Designing a nanobody against a mite SWIM domain protein

The target is zinc finger SWIM domain-containing protein 7 homolog isoform X1 from Oppia nitens, possibly just one domain of it.

Target sequence: MTSNCVQQLLEVLIEKIVKNDNKIADEVMENLVALFDTEMIEALELLDSDNVSKIVSNNNCRHIYQVESGEKSKTRPGRYFCLIDANYCSCDHFRKSLSDDSVLFCKHLIACKLSIAINSFKTITKTNEEMNDLWTKHILI

The site spans helical residues, including M29, L44 and D48, and loop residues, including K23 and D50. The binder is a nanobody, numbered sequentially along its chain.

Starting design: QVQLVETGGGLVQPGGSLRLSCTASGFRLHWLRTTWYRQAPGKQRELVAVIRGLSGATNYTDSVRGRFTISRDNTKNMVYLQMNSLKPEDTAVYYCNVLNNNSWGQGTQVTVSS

Backbone model:
Amino acid sequence: MTSNCVQQLLEVLIEKIVKNDNKIADEVMENLVALFDTEMIEALELLDSDNVSKIVSNNNCRHIYQVESGEKSKTRPGRYFCLIDANYCSCDHFRKSLSDDSVLFCKHLIACKLSIAINSFKTITKTNEEMNDLWTKHILI
Amino acid sequence: QVQLVETGGGLVQPGGSLRLSCTASGFRLHWLRTTWYRQAPGKQRELVAVIRGLSGATNYTDSVRGRFTISRDNTKNMVYLQMNSLKPEDTAVYYCNVLNNNSWGQGTQVTVSS
């Protein structure tokens, strides 16, 4: 229930961004920070670092979002995959919230939704076979 | 409406200095990174300097490092590019942009010639 209310508020804020030429006005940013606190701050850093990519199939029938979360493990950033329409992220923080019946928005999912709203993400094209591999490896398990 | 406006360009002799300004209406520049780009006639737009949103960390393309300084005044909602020791190859239209936005302003012309 709390997650449904949070999701609806986020959707209202996202729509305000889209209608404002894909720019985040001060009022909207203040509301986002109030809603998500630390997760919002971390999501902004992911956006600033160009760590959000849209992965599309070469026939444009499918897509998934990838978020690279760096600097914690300097040698290799983690890679996380988000399904925007399902409000899903492959990260442990999100998956743990599902098992605890505490539904939350992780920084990766927030970053993806904002990157779409401000129209700022990299695009990577993959074959259908590569897309099937990504799904099997990161989503279905 | 959200718009970015560049000002401060002009004609200057080699070795001279200019200070460019970038301002926005409708949003605060300190939340997300601001980047200065430049485009010389017949060339592609190239990155010059960046200031990150929350951290304020800066970076520069090699050809301007040590001569140009990007800075931000959050009270005035402005990002600046201080350009010193200007060279003829710095001649270009300069643009500011927020976080990979495909919407560009008119820019400000910088011309370095004797």

All structures and changes in binding are computed predictions, with no measurement to confirm them. Each round makes one binder substitution in the best design so far and is compared with that design.

Round 1. What does R28Y do in CDR1?

Result: Computed binding goes down sharply. Binder R28 lies against target D26 and hydrogen bonds to it through its backbone, while the tyrosine variant has no reliable placement. Positive charge may matter beside this acidic residue.

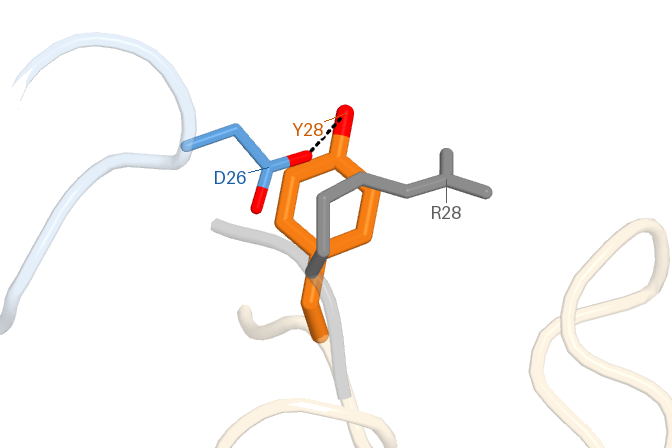
R28Y near target D26, with the old side chain gray, the new one orange and the target blue. Throughout, dashed lines are the polar contacts of just the one model drawn; some don't hold up in repeat predictions, and the text doesn't count them.

Round 2. How does L32N, also in CDR1, fare?

Result: It scores far below the starting design. Binder L32 rests against target L44, and with asparagine the model finds no dependable pose. A polar amide probably suits this hydrophobic surface poorly.

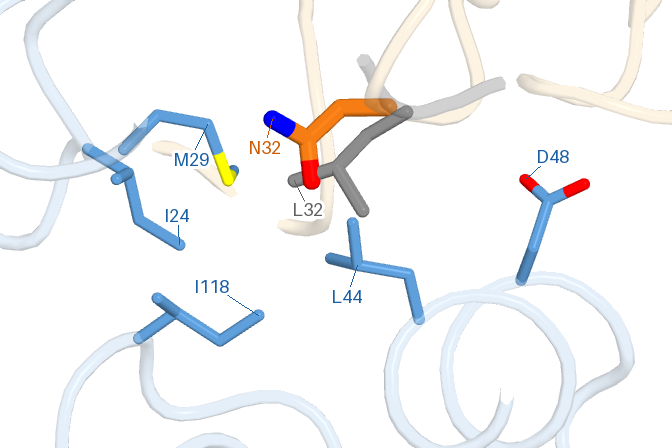
L32N with target I24, M29, L44, D48 and I118.

Round 3. What follows from N101S in CDR3?

Result: Predicted binding is about the same, and N101 stays. Asparagine and serine both hydrogen bond to target K23, so either small polar group seems able to fill this role.

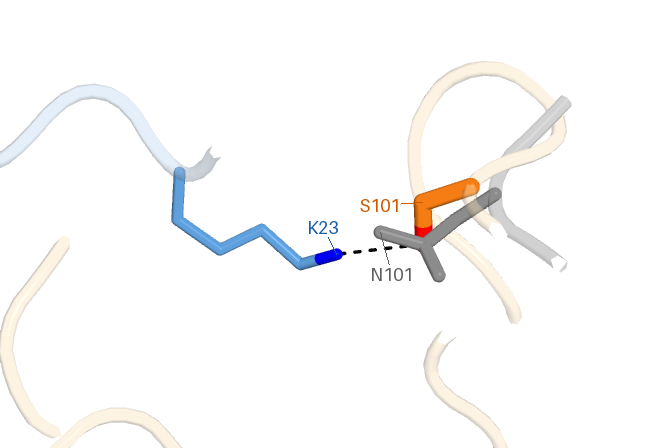
N101S beside target K23.

Round 4. What is the effect of F27K in CDR1?

Result: It is predicted to impair binding severely. Binder F27 lies against target K23, but the lysine variant cannot be placed with certainty. Losing the aromatic surface and bringing two positive charges together could both contribute.

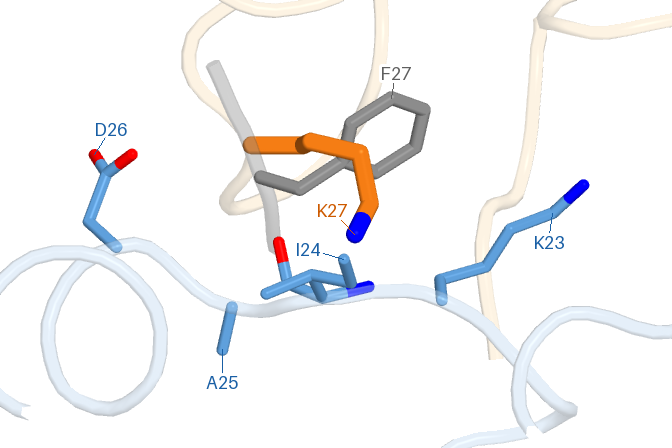
F27K laid onto the earlier design's pose, with target K23, I24, A25 and D26.

Round 5. How does R52P in CDR2 compare?

Result: The variant scores far below the starting design. Binder R52 hydrogen bonds to target S49, and with proline no trustworthy complex emerges. Proline restricts the backbone and lacks an amide hydrogen, so it may distort the loop.

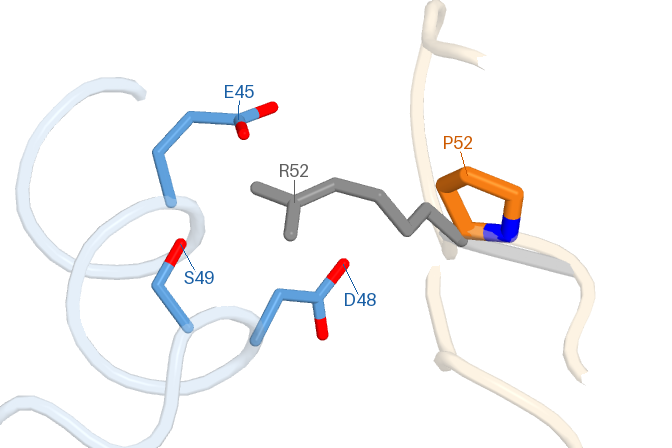
R52P laid onto the earlier design's pose, with target E45, D48 and S49.

Round 6. What happens with N100R in CDR3?

Result: Computed binding goes down. Binder N100 only grazes target S120, whereas arginine lies against target D50 and forms a salt bridge with it. That attractive pairing does not explain the decline.

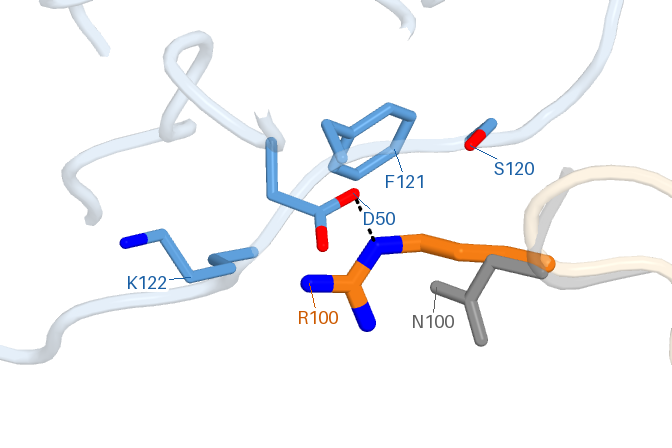
N100R with target D50, S120, F121 and K122.

Round 7. What does W31S do in CDR1?

Result: A large loss of binding is predicted. Binder W31 covers target M29, V33 and L44, while the serine variant has no settled position. Serine is probably too small and polar to cover this hydrophobic patch.

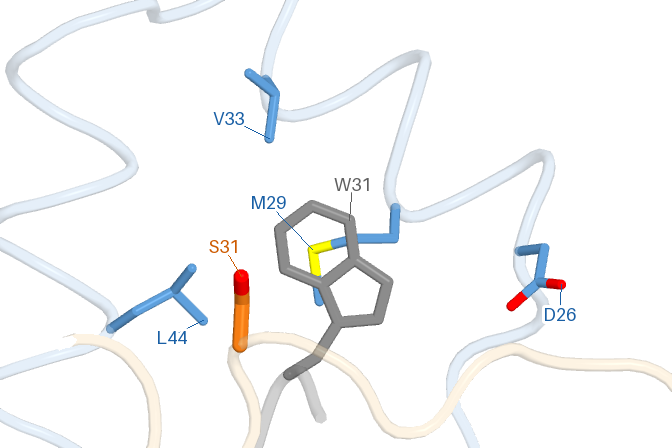
W31S with target D26, M29, V33 and L44.

Round 8. How does G53A in CDR2 fare?

Result: It scores below the starting design. The backbone of binder G53 hydrogen bonds to target D48, and with alanine the pose becomes uncertain. Even a methyl group may crowd this approach or disfavor the backbone shape it needs.

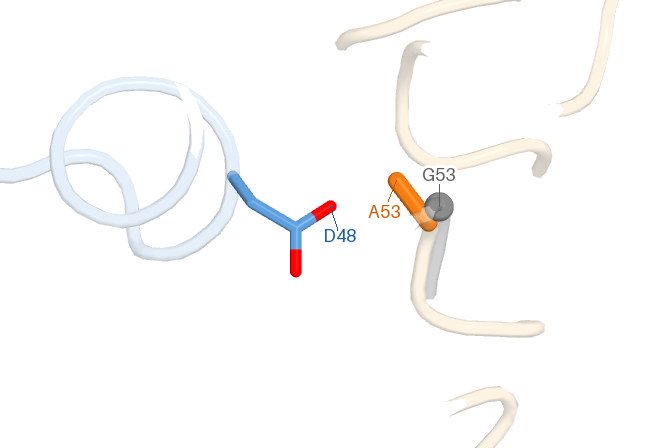
G53A beside target D48.

Round 9. What comes of T58K in CDR2?

Result: Computed binding is essentially unchanged, and T58 stays. Neither residue keeps a lasting contact with the target, which probably explains why the added charge matters little.

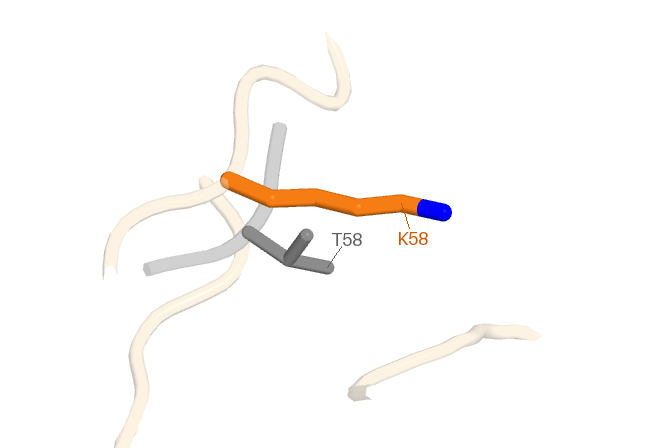
T58K, with no target residue close enough to be drawn.

Round 10. What is the effect of L99P in CDR3?

Result: It is predicted to impair binding. Binder L99 touches target L47 and I118, and its backbone hydrogen bonds to target S120. Proline keeps none of this. Binder L32 gains contact with target D48, and binder S55 and N100 gain hydrogen bonds to target E45 and I118, but these apparently do not compensate.

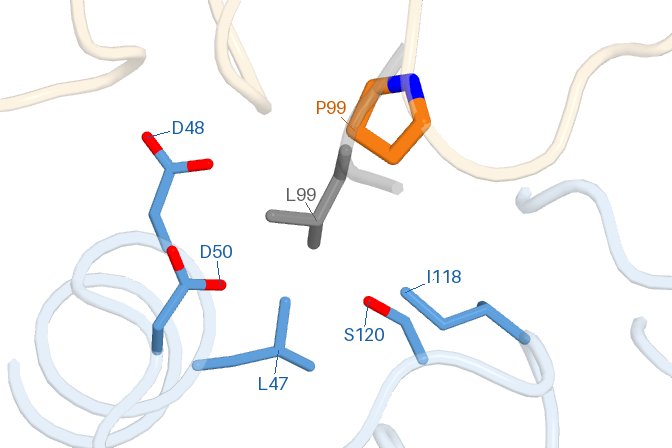
L99P with target L47, D48, D50, I118 and S120.

Round 11. How does S103T in CDR3 compare?

Result: It scores above the starting design and is carried forward. Serine has no consistent target contact, whereas threonine reaches target K23. Its extra methyl group may supply surface for the hydrocarbon part of the lysine.

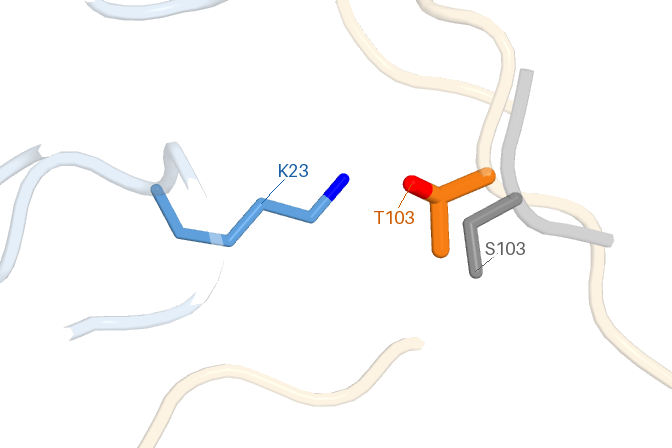
S103T beside target K23.

Round 12. What does L32N in CDR1 do with T103 present?

Result: Computed binding falls far below that of the best design so far. Binder L32 here touches target L44 and L47, and asparagine again leaves the placement unresolved. Seeing this in two backgrounds supports a need for a hydrophobic side chain.

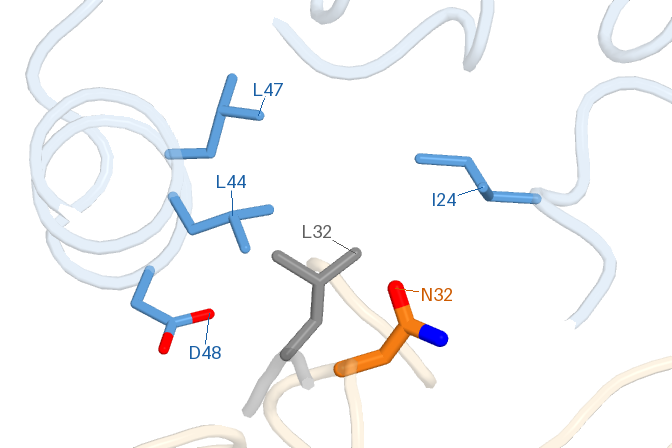
L32N with target I24, L44, L47 and D48.

Round 13. What follows from L54I in CDR2?

Result: It is predicted to improve binding greatly and joins S103T. Both isomers touch target I41 and L44. Binder F27 gains contact with target M29, while binder G26 loses a backbone hydrogen bond with target D26, binder R28 loses its packing there, and binder W31 leaves target L44. These shifts do not account for so large a gain, though isoleucine's branching nearer the backbone may seat the loop better.

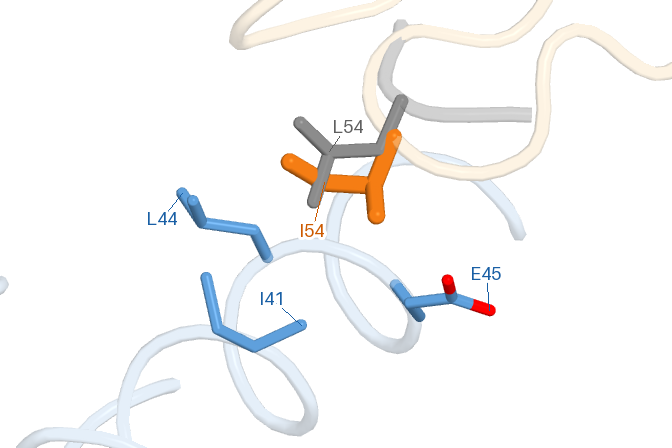
L54I with target I41, L44 and E45.

Round 14. What happens with N101G in CDR3?

Result: Computed binding goes up, and the substitution is kept alongside L54I and S103T. The asparagine's hydrogen bond to target K23 gives way to one between the backbones of glycine and target N22. Binder G26 and F27 also gain backbone hydrogen bonds to target D26. Glycine's flexibility may allow a closer approach.

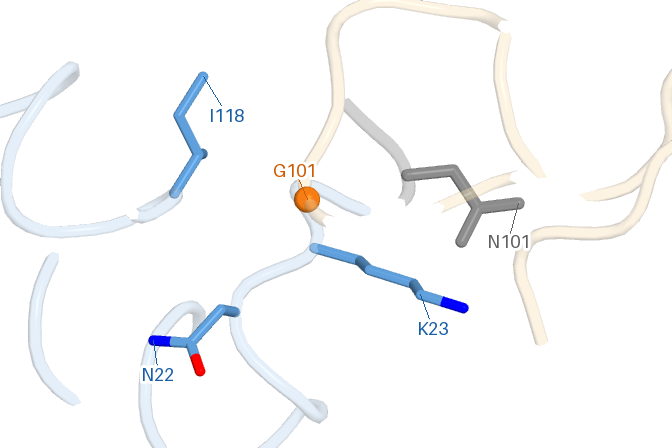
N101G with target N22, K23 and I118.

Round 15. How does G26L in CDR1 fare?

Result: It scores far below the best design so far. The backbone hydrogen bond with target D26 survives, but binder F27 loses target M29, and binder N100 loses both its contact with target K23 and its hydrogen bond to the target I24 backbone. Leucine's bulk or lower flexibility may shift the surrounding loops.

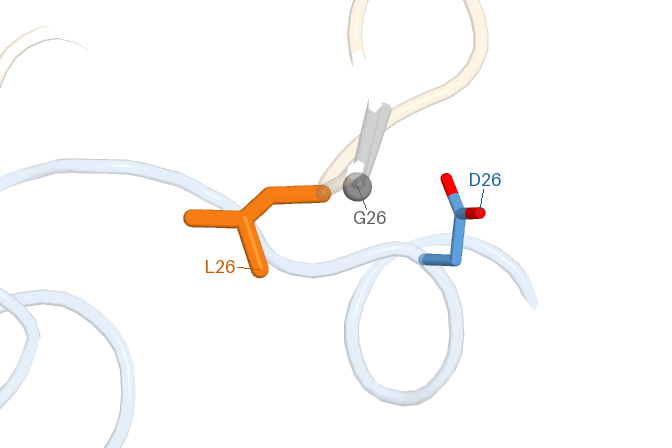
Binder G26L beside target D26.

Round 16. What does G101Y do in CDR3?

Result: Predicted binding goes down. Tyrosine trades glycine's bond with target N22 for contacts with target K23 and I118 and a hydrogen bond to the target I24 backbone, and binder T103 gains a hydrogen bond to K23. However, binder N100 loses its hold on K23 and I24, and binder L32 loses target L47. The ring seems to displace more useful interactions than it adds.

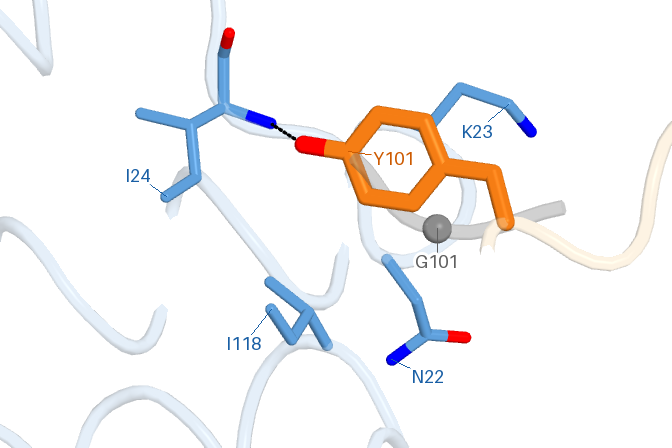
G101Y with target N22, K23, I24 and I118.

Round 17. What is the effect of I54D in CDR2?

Result: Computed binding drops steeply. Binder I54 now sits against target I41 and E45, and the aspartate variant yields no reliable complex. A carboxylate probably fits badly beside both a hydrophobic residue and another acid.

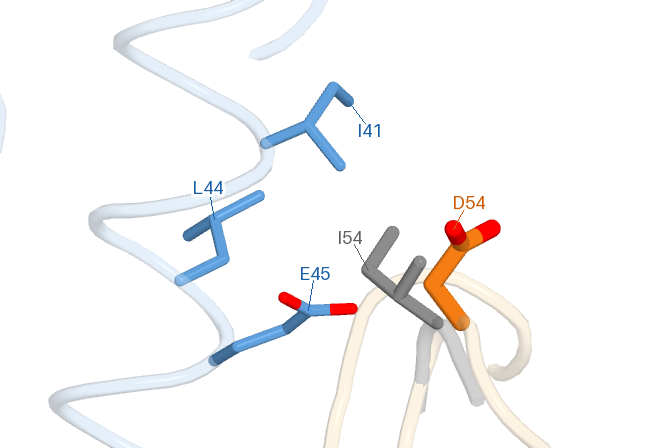
I54D laid onto the earlier design's pose, with target I41, L44 and E45.

Round 18. How does R52M in CDR2 compare?

Result: It scores about level with the best design so far, and R52 stays. Arginine touches and hydrogen bonds to target S49, whereas methionine lies against target D48. Neither the charge nor that bond seems essential, which points to backbone distortion as proline's problem in round 5.

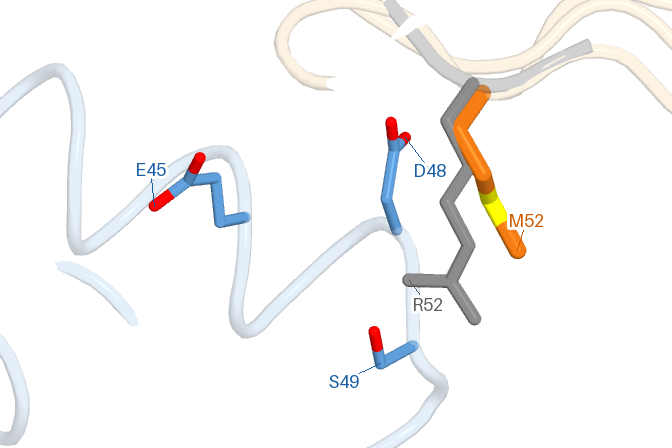
R52M with target E45, D48 and S49.

The best design overall carries L54I+N101G+S103T. It scores far above the starting design, and its interface is predicted with confidence.

Final design: QVQLVETGGGLVQPGGSLRLSCTASGFRLHWLRTTWYRQAPGKQRELVAVIRGISGATNYTDSVRGRFTISRDNTKNMVYLQMNSLKPEDTAVYYCNVLNGNTWGQGTQVTVSS

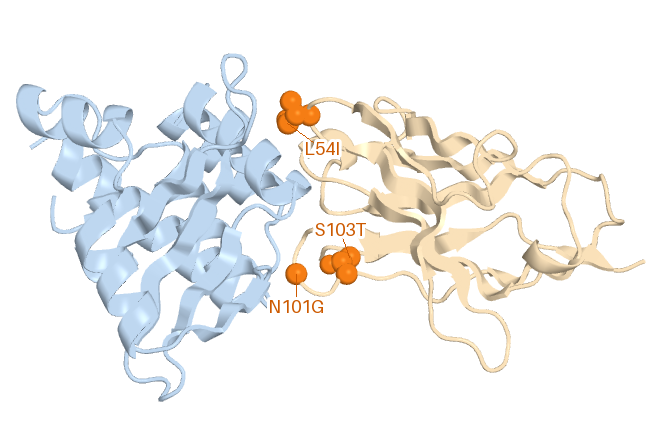
The final complex, with the target pale blue, the binder pale orange and the side chains that differ from the start as orange spheres.

The predictions favor hydrophobic cover for the target's helices: a large aromatic at binder 31 over target M29, V33 and L44, and phenylalanine at 27 against target I24 and M29. They also favor leucines at binder 32 and 99 by target L47, and isoleucine over leucine at 54 by target I41.

Around this core, they favor glycine at binder 26, 53 and 101, whose backbones hydrogen bond to target D26, D48 and N22 respectively. Binder R28 suits target D26, and N100 bonds to the target I24 backbone. Binder R33 engages target D48 and D50, although its importance is untested. Threonine is preferred at binder 103, even though its contact with target K23 does not persist in the final model, and position 52 accepts arginine or methionine.

The predictions argue against the polar or charged replacements tried at binder 27, 31, 32 and 54, added bulk at the three glycines, proline at 52 or 99, tyrosine at 28 and arginine at 100. A new contact is favored only when the whole interface benefits.